# Mutating a nanobody against filamin

The target is filamin, an actin-crosslinking protein, here from Pancrustacea (insects and crustaceans). The sequence may represent a single domain.

Target sequence: MKVYDVTAIKVKNVNNGTVGKPVVFLVETSQAGPGNLEVTVNGGRVPTSAQAQGQHTYAISFTPREAQNHTVELRFNGQDVPGSPFTCKHPFEC

The binder is a nanobody of 122 residues, with this starting sequence: QVQLQESGGGLVQAGGSLRLSCAASGSDFSIDLMGWYRQAPGKEREFVATISSGGSTNYADSVKGRFTISRDNAKNTVYLQMNSLKPEDTAVYYCAVQEISGGRISNGPQYWGQGTQVTVSS

Both chains are numbered sequentially, without an antibody numbering scheme. The site on the target includes strand residues N36 to V39, S49, A50, A52 to G54, Y58, I60 and F76, along with loop residues T29, S30, G33 to G35, T48, Q55 and H56. The nanobody meets it mainly through its third binding loop, CDR3.

All structures and effects here come from computation, not from experiment. Each variant is built on the incumbent, the best design so far, and replaces it only by ranking higher. Mutations always refer to the binder.

## L33I+R104Y

L33, in CDR1, rests on the target's A52. R104, in CDR3, lies against the target's N36 and forms a salt bridge with E38.

The L33I+R104Y variant is predicted to bind the target worse. Isoleucine still reaches A52, while tyrosine hydrogen-bonds to N36 and touches both N36 and E38. Losing the charge pair is a plausible cost, although the two mutations cannot be separated.

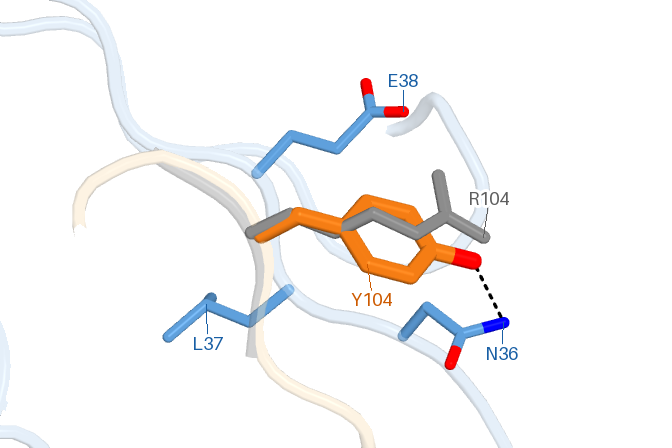
R104Y beside the target's N36, L37 and E38, with the old side chain gray, the new one orange and target residues blue. Only one of the repeated predictions is pictured each time, with dashes for its possible hydrogen bonds; the text counts only contacts that most of the models share.

## I100L+S106F

In CDR3, I100 covers the target's A50, A52 and Y58, while S106 only grazes G35, N36 and Y58.

The computed verdict on I100L+S106F is detrimental. Leucine gives up A52, phenylalanine settles against G35, and the binder's R104 loses its packing on N36. The new ring apparently fails to compensate for the changes around it.

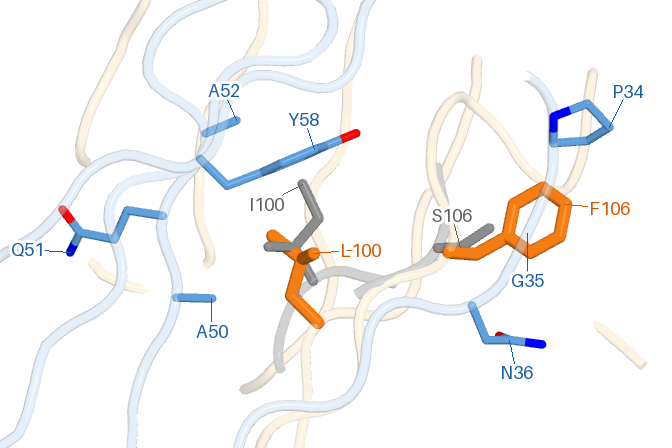
I100L+S106F with the target's P34 to N36, A50 to A52 and Y58.

## I105V+S106D

I105 pairs its backbone with the target's L37 and sets its side chain among L37, A50, Y58 and I60. S106 makes only glancing contact.

I105V+S106D leaves the nanobody a weaker binder in the model. Valine preserves the backbone bond but packs only against Y58, and aspartate engages no more than serine does. Valine is one carbon shorter than isoleucine and probably underfills this hydrophobic pocket.

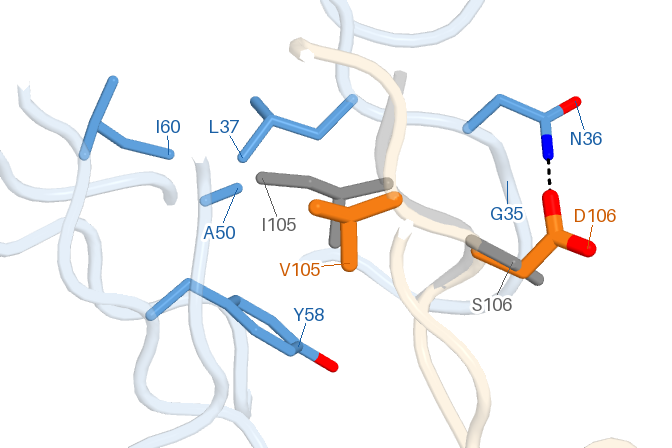
I105V+S106D with the target's G35 to L37, A50, Y58 and I60.

## L33R+G102S

L33 contacts the target's A52, and G102, in CDR3, skims T48, S49 and A50.

The L33R+G102S variant is expected to bind far worse. It has no reliable pose, so there are no new contacts to interpret. Arginine may suit a small nonpolar contact poorly, or the loop may need glycine's flexibility.

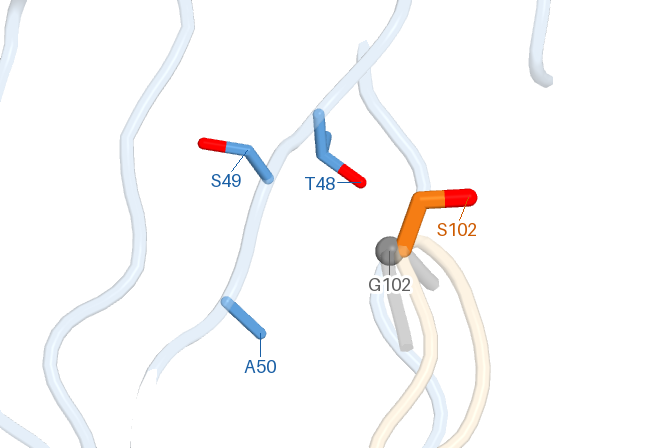
G102S beside the target's T48, S49 and A50.

## S101L+G103L

S101 hardly reaches the target's A50. G103 uses its backbone to hydrogen-bond with the target's T48 and the backbone of V39.

For S101L+G103L, the predicted verdict is strongly detrimental, and the binder cannot be placed with confidence. Adding leucines on both sides of G102 might disturb this stretch of the loop, but the cause is unresolved.

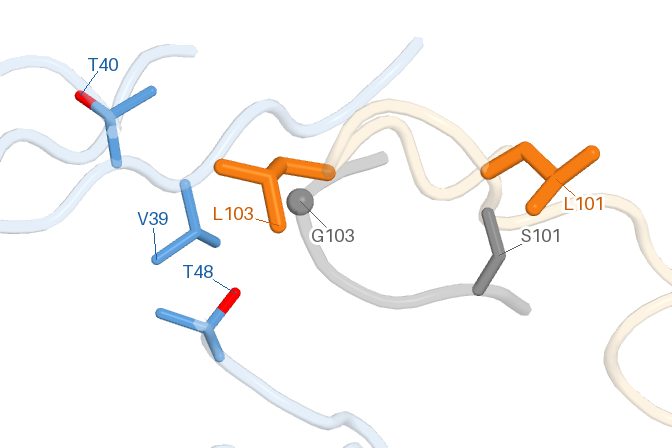
S101L+G103L near the target's V39, T40 and T48.

## S106K+N107V

S106 sits lightly on the surface, whereas N107 is closely engaged. It hydrogen-bonds to the target's T29 and H56 side chains and to the backbone at T29, G33 and G35, and it touches F76.

S106K+N107V yields a much weaker predicted binder, with no trustworthy pose. Valine's side chain cannot form hydrogen bonds, making it the natural suspect, though lysine may contribute.

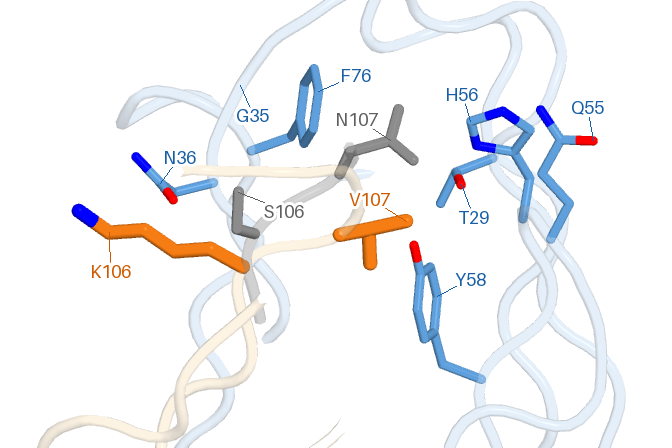
S106K+N107V laid onto the earlier design's pose, with the target's T29, G35, N36, Q55, H56, Y58 and F76.

## I100F+N107I

I100 lies over the target's A50, A52 and Y58, and N107 holds the polar network around T29, G33, G35 and H56.

The I100F+N107I variant is modelled to bind far worse, and its placement is uncertain. A nonpolar residue at 107 again accompanies a large loss, suggesting that those hydrogen bonds matter. The bulkier ring at 100 could also be responsible.

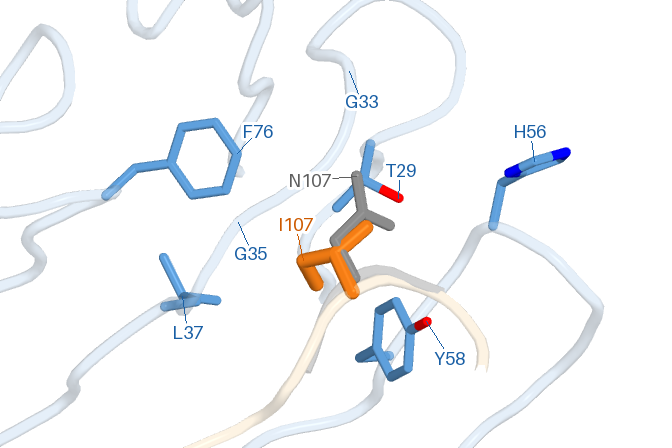
N107I among the target's T29, G33, G35, L37, H56, Y58 and F76.

## G102Y+G103Y

G102 brushes the target's T48 to A50, while the backbone of G103 bonds to V39 and T48.

G102Y+G103Y is judged detrimental by the calculation. The V39 bond survives, and the backbone bond to T48 now comes from position 102. Neither ring finds appreciable packing on the target, so the extra bulk may constrain the loop for little return.

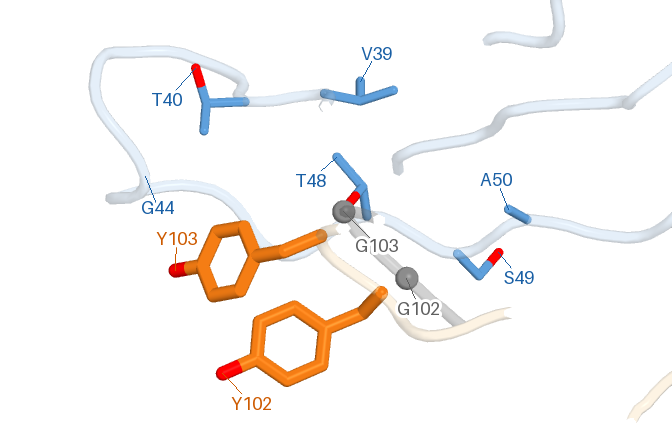
G102Y+G103Y with the target's V39, T40, G44 and T48 to A50.

## S106W+G108Y

These CDR3 positions flank N107. S106 grazes the target's G35, N36 and Y58, and G108 scarcely meets Y58.

S106W+G108Y makes the nanobody a stronger predicted binder, and this variant becomes the incumbent. Tryptophan lies against N36, and tyrosine covers G33, P34 and H56. The binder's N107 rearranges some hydrogen bonds, and R104 loses its packing on N36. Flat rings suit the exposed backbone of glycine and the ring of proline, which may explain the gain, but this pair does not show each mutation's share.

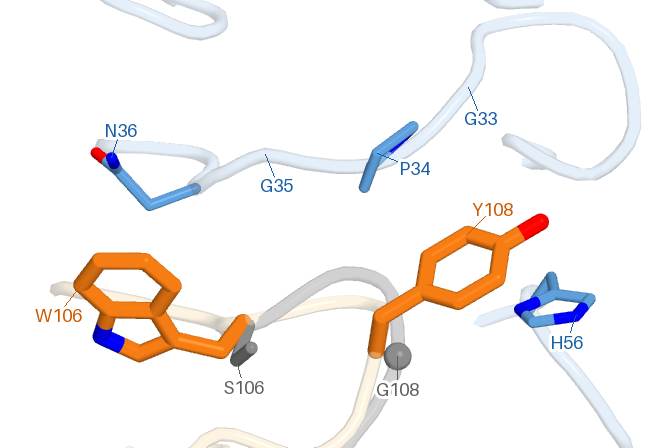
S106W+G108Y against the target's G33 to N36 and H56.

## G103T

In the new incumbent, G103 forms a backbone hydrogen bond with the target's V39.

The G103T variant is predicted to bind better and takes over as incumbent. Threonine keeps that bond and adds no clear contact, while the binder's Q98 loses its hydrogen bond to the target's Y58. The contacts do not explain the improvement. One possibility is that threonine, which favors extended backbone shapes, steadies the pairing with V39.

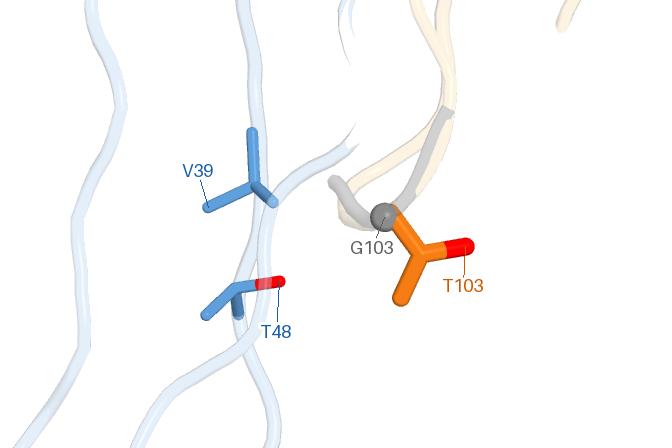
G103T beside the target's V39 and T48.

## I100F+W106T

I100 now rests on the target's A50 and Y58, and W106 on G35 and N36.

The modelled verdict on I100F+W106T is strongly detrimental. Phenylalanine trades A50 for A52, and threonine replaces tryptophan's packing with a hydrogen bond to N36. The binder's N107 also loses its backbone bond to the target's Y58. Both variants containing I100F have fared very poorly, but neither isolates it, and removing tryptophan's broad face may be just as costly.

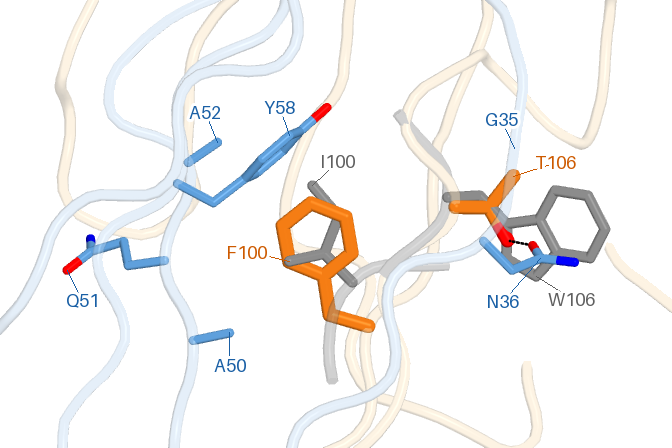
I100F+W106T with the target's G35, N36, A50 to A52 and Y58.

## S101R+T103P

S101 is barely in contact with the target's A50, and T103 pairs its backbone with V39.

S101R+T103P leaves a binder that is expected to be weaker. Arginine finds no steady partner, and proline loses the V39 bond. The binder's G102 also lets go of T48, and I100 of A50. Proline has no backbone NH and restricts the chain's shape, so it probably disrupts pairing along this strand.

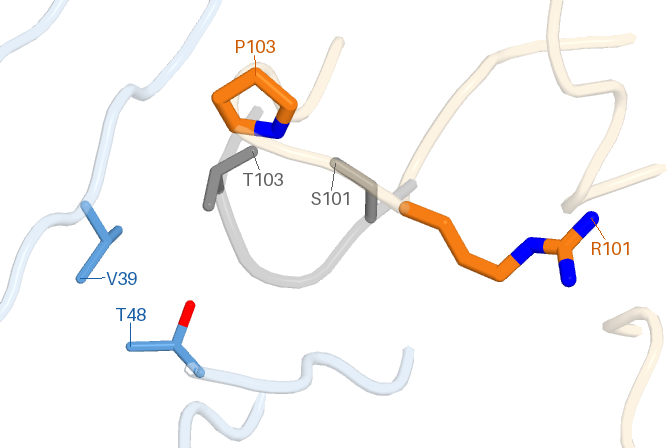
S101R+T103P near the target's V39 and T48.

## N107I+Y108G

N107 hydrogen-bonds with the target's T29, G33, G35, H56 and Y58, and packs against T29, Y58 and F76. Y108 covers G33, P34 and H56.

The N107I+Y108G variant is computed to bind far worse. The pose shifts: I107 pairs with the target's L37 and packs among L37, Y58 and I60, taking a role that I105 has in the incumbent. G108 only skims N36, and T103 leaves V39. Removing the polar network and the ring together seems to let the loop slip along the target.

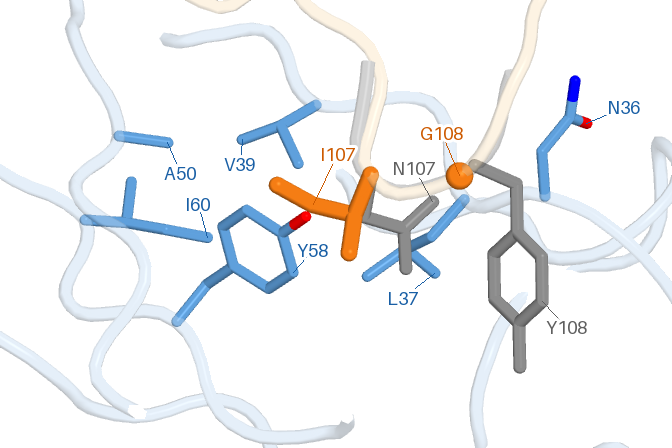
N107I+Y108G with the old binder laid onto the new pose, showing the target's N36, L37, V39, A50, Y58 and I60.

## N58L+N107Q

The binder's N58, in CDR2, touches the target's G54. N107 sits in its network between T29, the G33 to G35 loop, H56 and Y58.

For N58L+N107Q, the prediction is strongly detrimental. Leucine still touches G54. Glutamine keeps much of the network, but loses the side-chain bond to G35 and the backbone bonds to H56 and Y58. Its extra carbon may spoil a tight fit, although the contacts hardly account for so large a drop and N58L may share the blame.

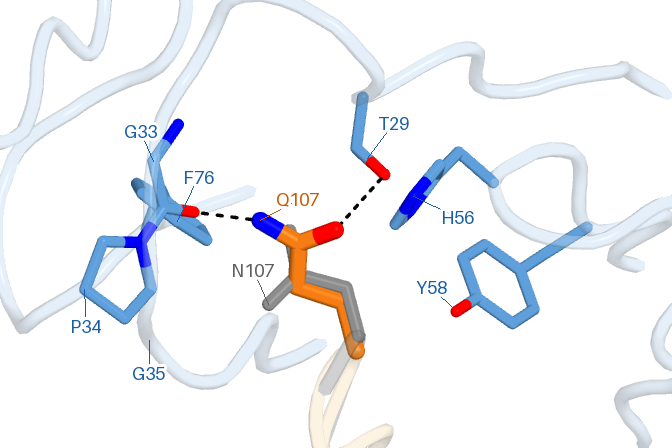
N107Q among the target's T29, G33 to G35, H56, Y58 and F76.

## N107D

The side chain of N107 bonds to the target's T29 and to the backbone at G33 and G35, and it reaches F76.

N107D alone makes the nanobody a weaker predicted binder. Aspartate hydrogen-bonds to T29, H56 and Y58, but loses F76 and the side-chain bonds to G33 and G35. The binder's W106 and Y108 also lose some packing, and a restored salt bridge from R104 to the target's E38 does not make up the difference. Aspartate matches asparagine in size but is charged and lacks the amide NH2, which is probably what the target's backbone carbonyls need.

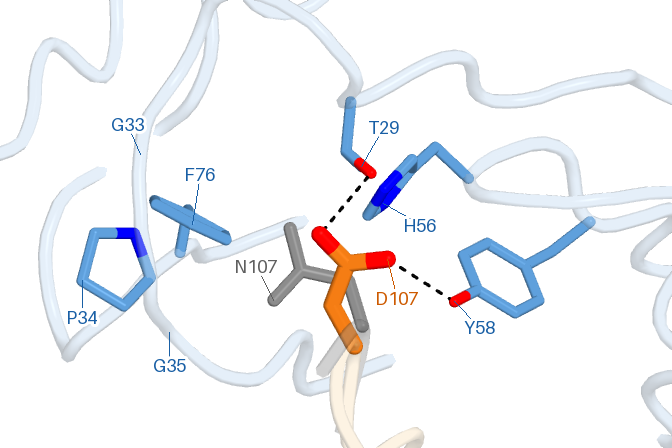
N107D among the target's T29, G33 to G35, H56, Y58 and F76.

## W106Y+Y108L

W106 lies on the target's G35 and N36, and Y108 spans G33, P34 and H56.

The W106Y+Y108L variant is expected to bind worse. Tyrosine at 106 keeps both partners, whereas leucine at 108 touches only P34. A few contacts appear elsewhere, but the binder's I105 loses I60 and N107 loosens. Reduced coverage at 108 is a likely cause, though it is not isolated here.

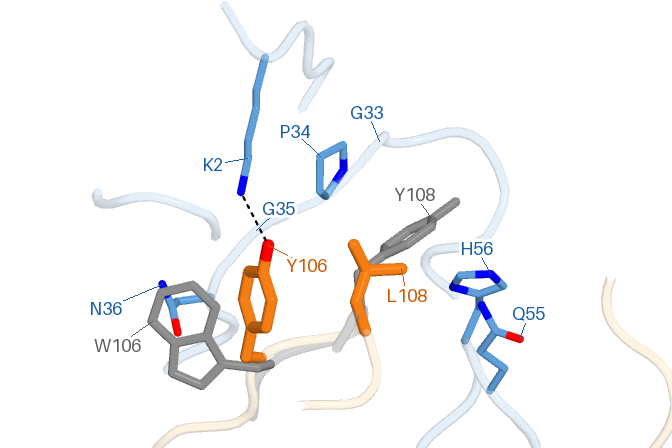
W106Y+Y108L with the target's K2, G33 to N36, Q55 and H56.

## Y108G

This mutation returns position 108 to its starting glycine, removing the ring that rests on the target's G33, P34 and H56.

The computed verdict on Y108G is strongly detrimental. Glycine only brushes the target's Y58, and neighboring N107 loses hydrogen bonds to G35, H56 and Y58. As a single mutation, this shows that the incumbent depends on Y108 even with W106 present. The ring probably both covers the target's loop and holds N107 in position.

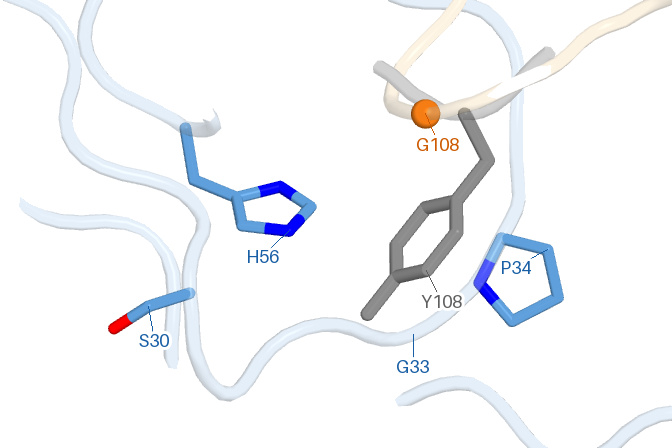
Y108G beside the target's S30, G33, P34 and H56.

## N58H+I100V

The binder's N58 contacts the target's G54, and I100 contacts the target's A50 and Y58.

N58H+I100V gives a stronger binder in the model and becomes the incumbent. Histidine packs against Q53 and G54 and hydrogen-bonds to the G54 backbone, while valine keeps both of isoleucine's partners. A ring that can also hydrogen-bond seems well suited to this exposed backbone, but valine may contribute too.

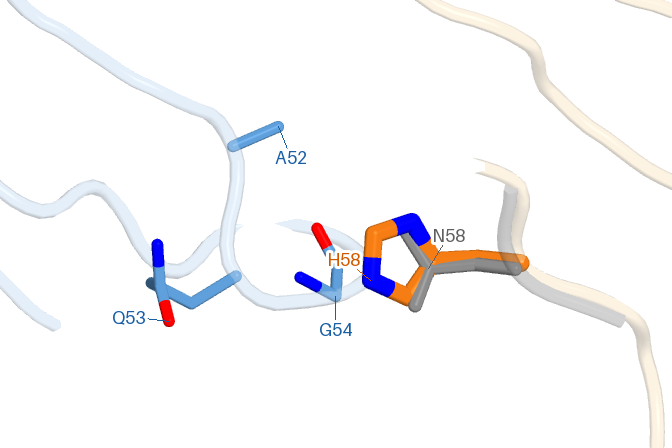
N58H beside the target's A52, Q53 and G54.

## I105F

I105 pairs its backbone with the target's L37 and fills the pocket formed by L37, A50, Y58 and I60.

The I105F variant is predicted to bind worse. Phenylalanine keeps all those partners, and the binder's D32 picks up Q51 and A52. However, the binder's H58 loses Q53 and its hydrogen bond to G54, and Y108 loses G33. The larger ring may nudge the nanobody out of its best fit elsewhere.

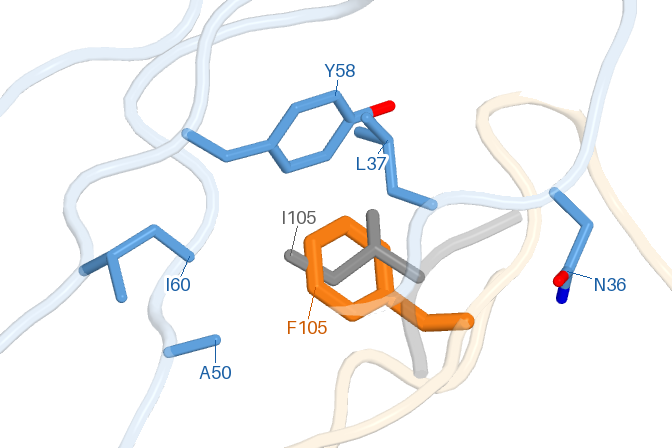
I105F among the target's N36, L37, A50, Y58 and I60.

## The resulting design

The best design carries N58H+I100V+G103T+S106W+G108Y. It is predicted to bind far better than the starting nanobody, and its modelled interface is confident.

Final sequence: QVQLQESGGGLVQAGGSLRLSCAASGSDFSIDLMGWYRQAPGKEREFVATISSGGSTHYADSVKGRFTISRDNAKNTVYLQMNSLKPEDTAVYYCAVQEVSGTRIWNYPQYWGQGTQVTVSS

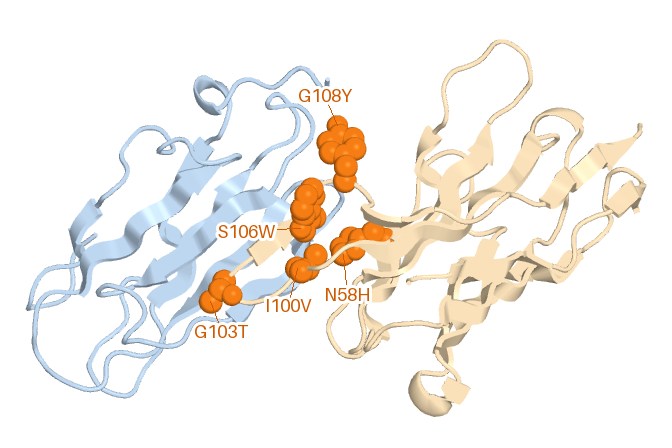
The whole final complex, with the target pale blue, the binder pale orange and side chains that differ from the start shown as orange spheres.

## What this target wants from a binder

The predictions favor a CDR3 that runs along the target's strand, with backbone bonds from binder positions 103, 105 and 107 to V39, L37 and G35. Threonine suits 103. Isoleucine suits the hydrophobic pocket at 105, where phenylalanine and a variant containing valine both rank lower.

At 107 they favor asparagine, whose short, neutral amide reaches the target's T29 and the backbone of G33 and G35. Every variant that replaces it loses ground. Beside it, tyrosine at 108 has the clearest support, covering G33, P34 and H56. Tryptophan at 106 also appears in the best design, but is never tested alone.

Around this core, the favored design has a compact branched residue at 100, against the target's A50 and Y58, and histidine at binder position 58, against Q53 and G54. These two are supported only as a pair. The binder's L33 and F47 keep their contacts with the target's A52 and Q55.

The predictions argue most directly against removing the ring at 108, putting aspartate at 107 or enlarging 105 to phenylalanine. With less certainty, because the mutations come in pairs, they also discourage nonpolar residues at 107, phenylalanine at 100, proline at 103 and bulky side chains across 101 to 103.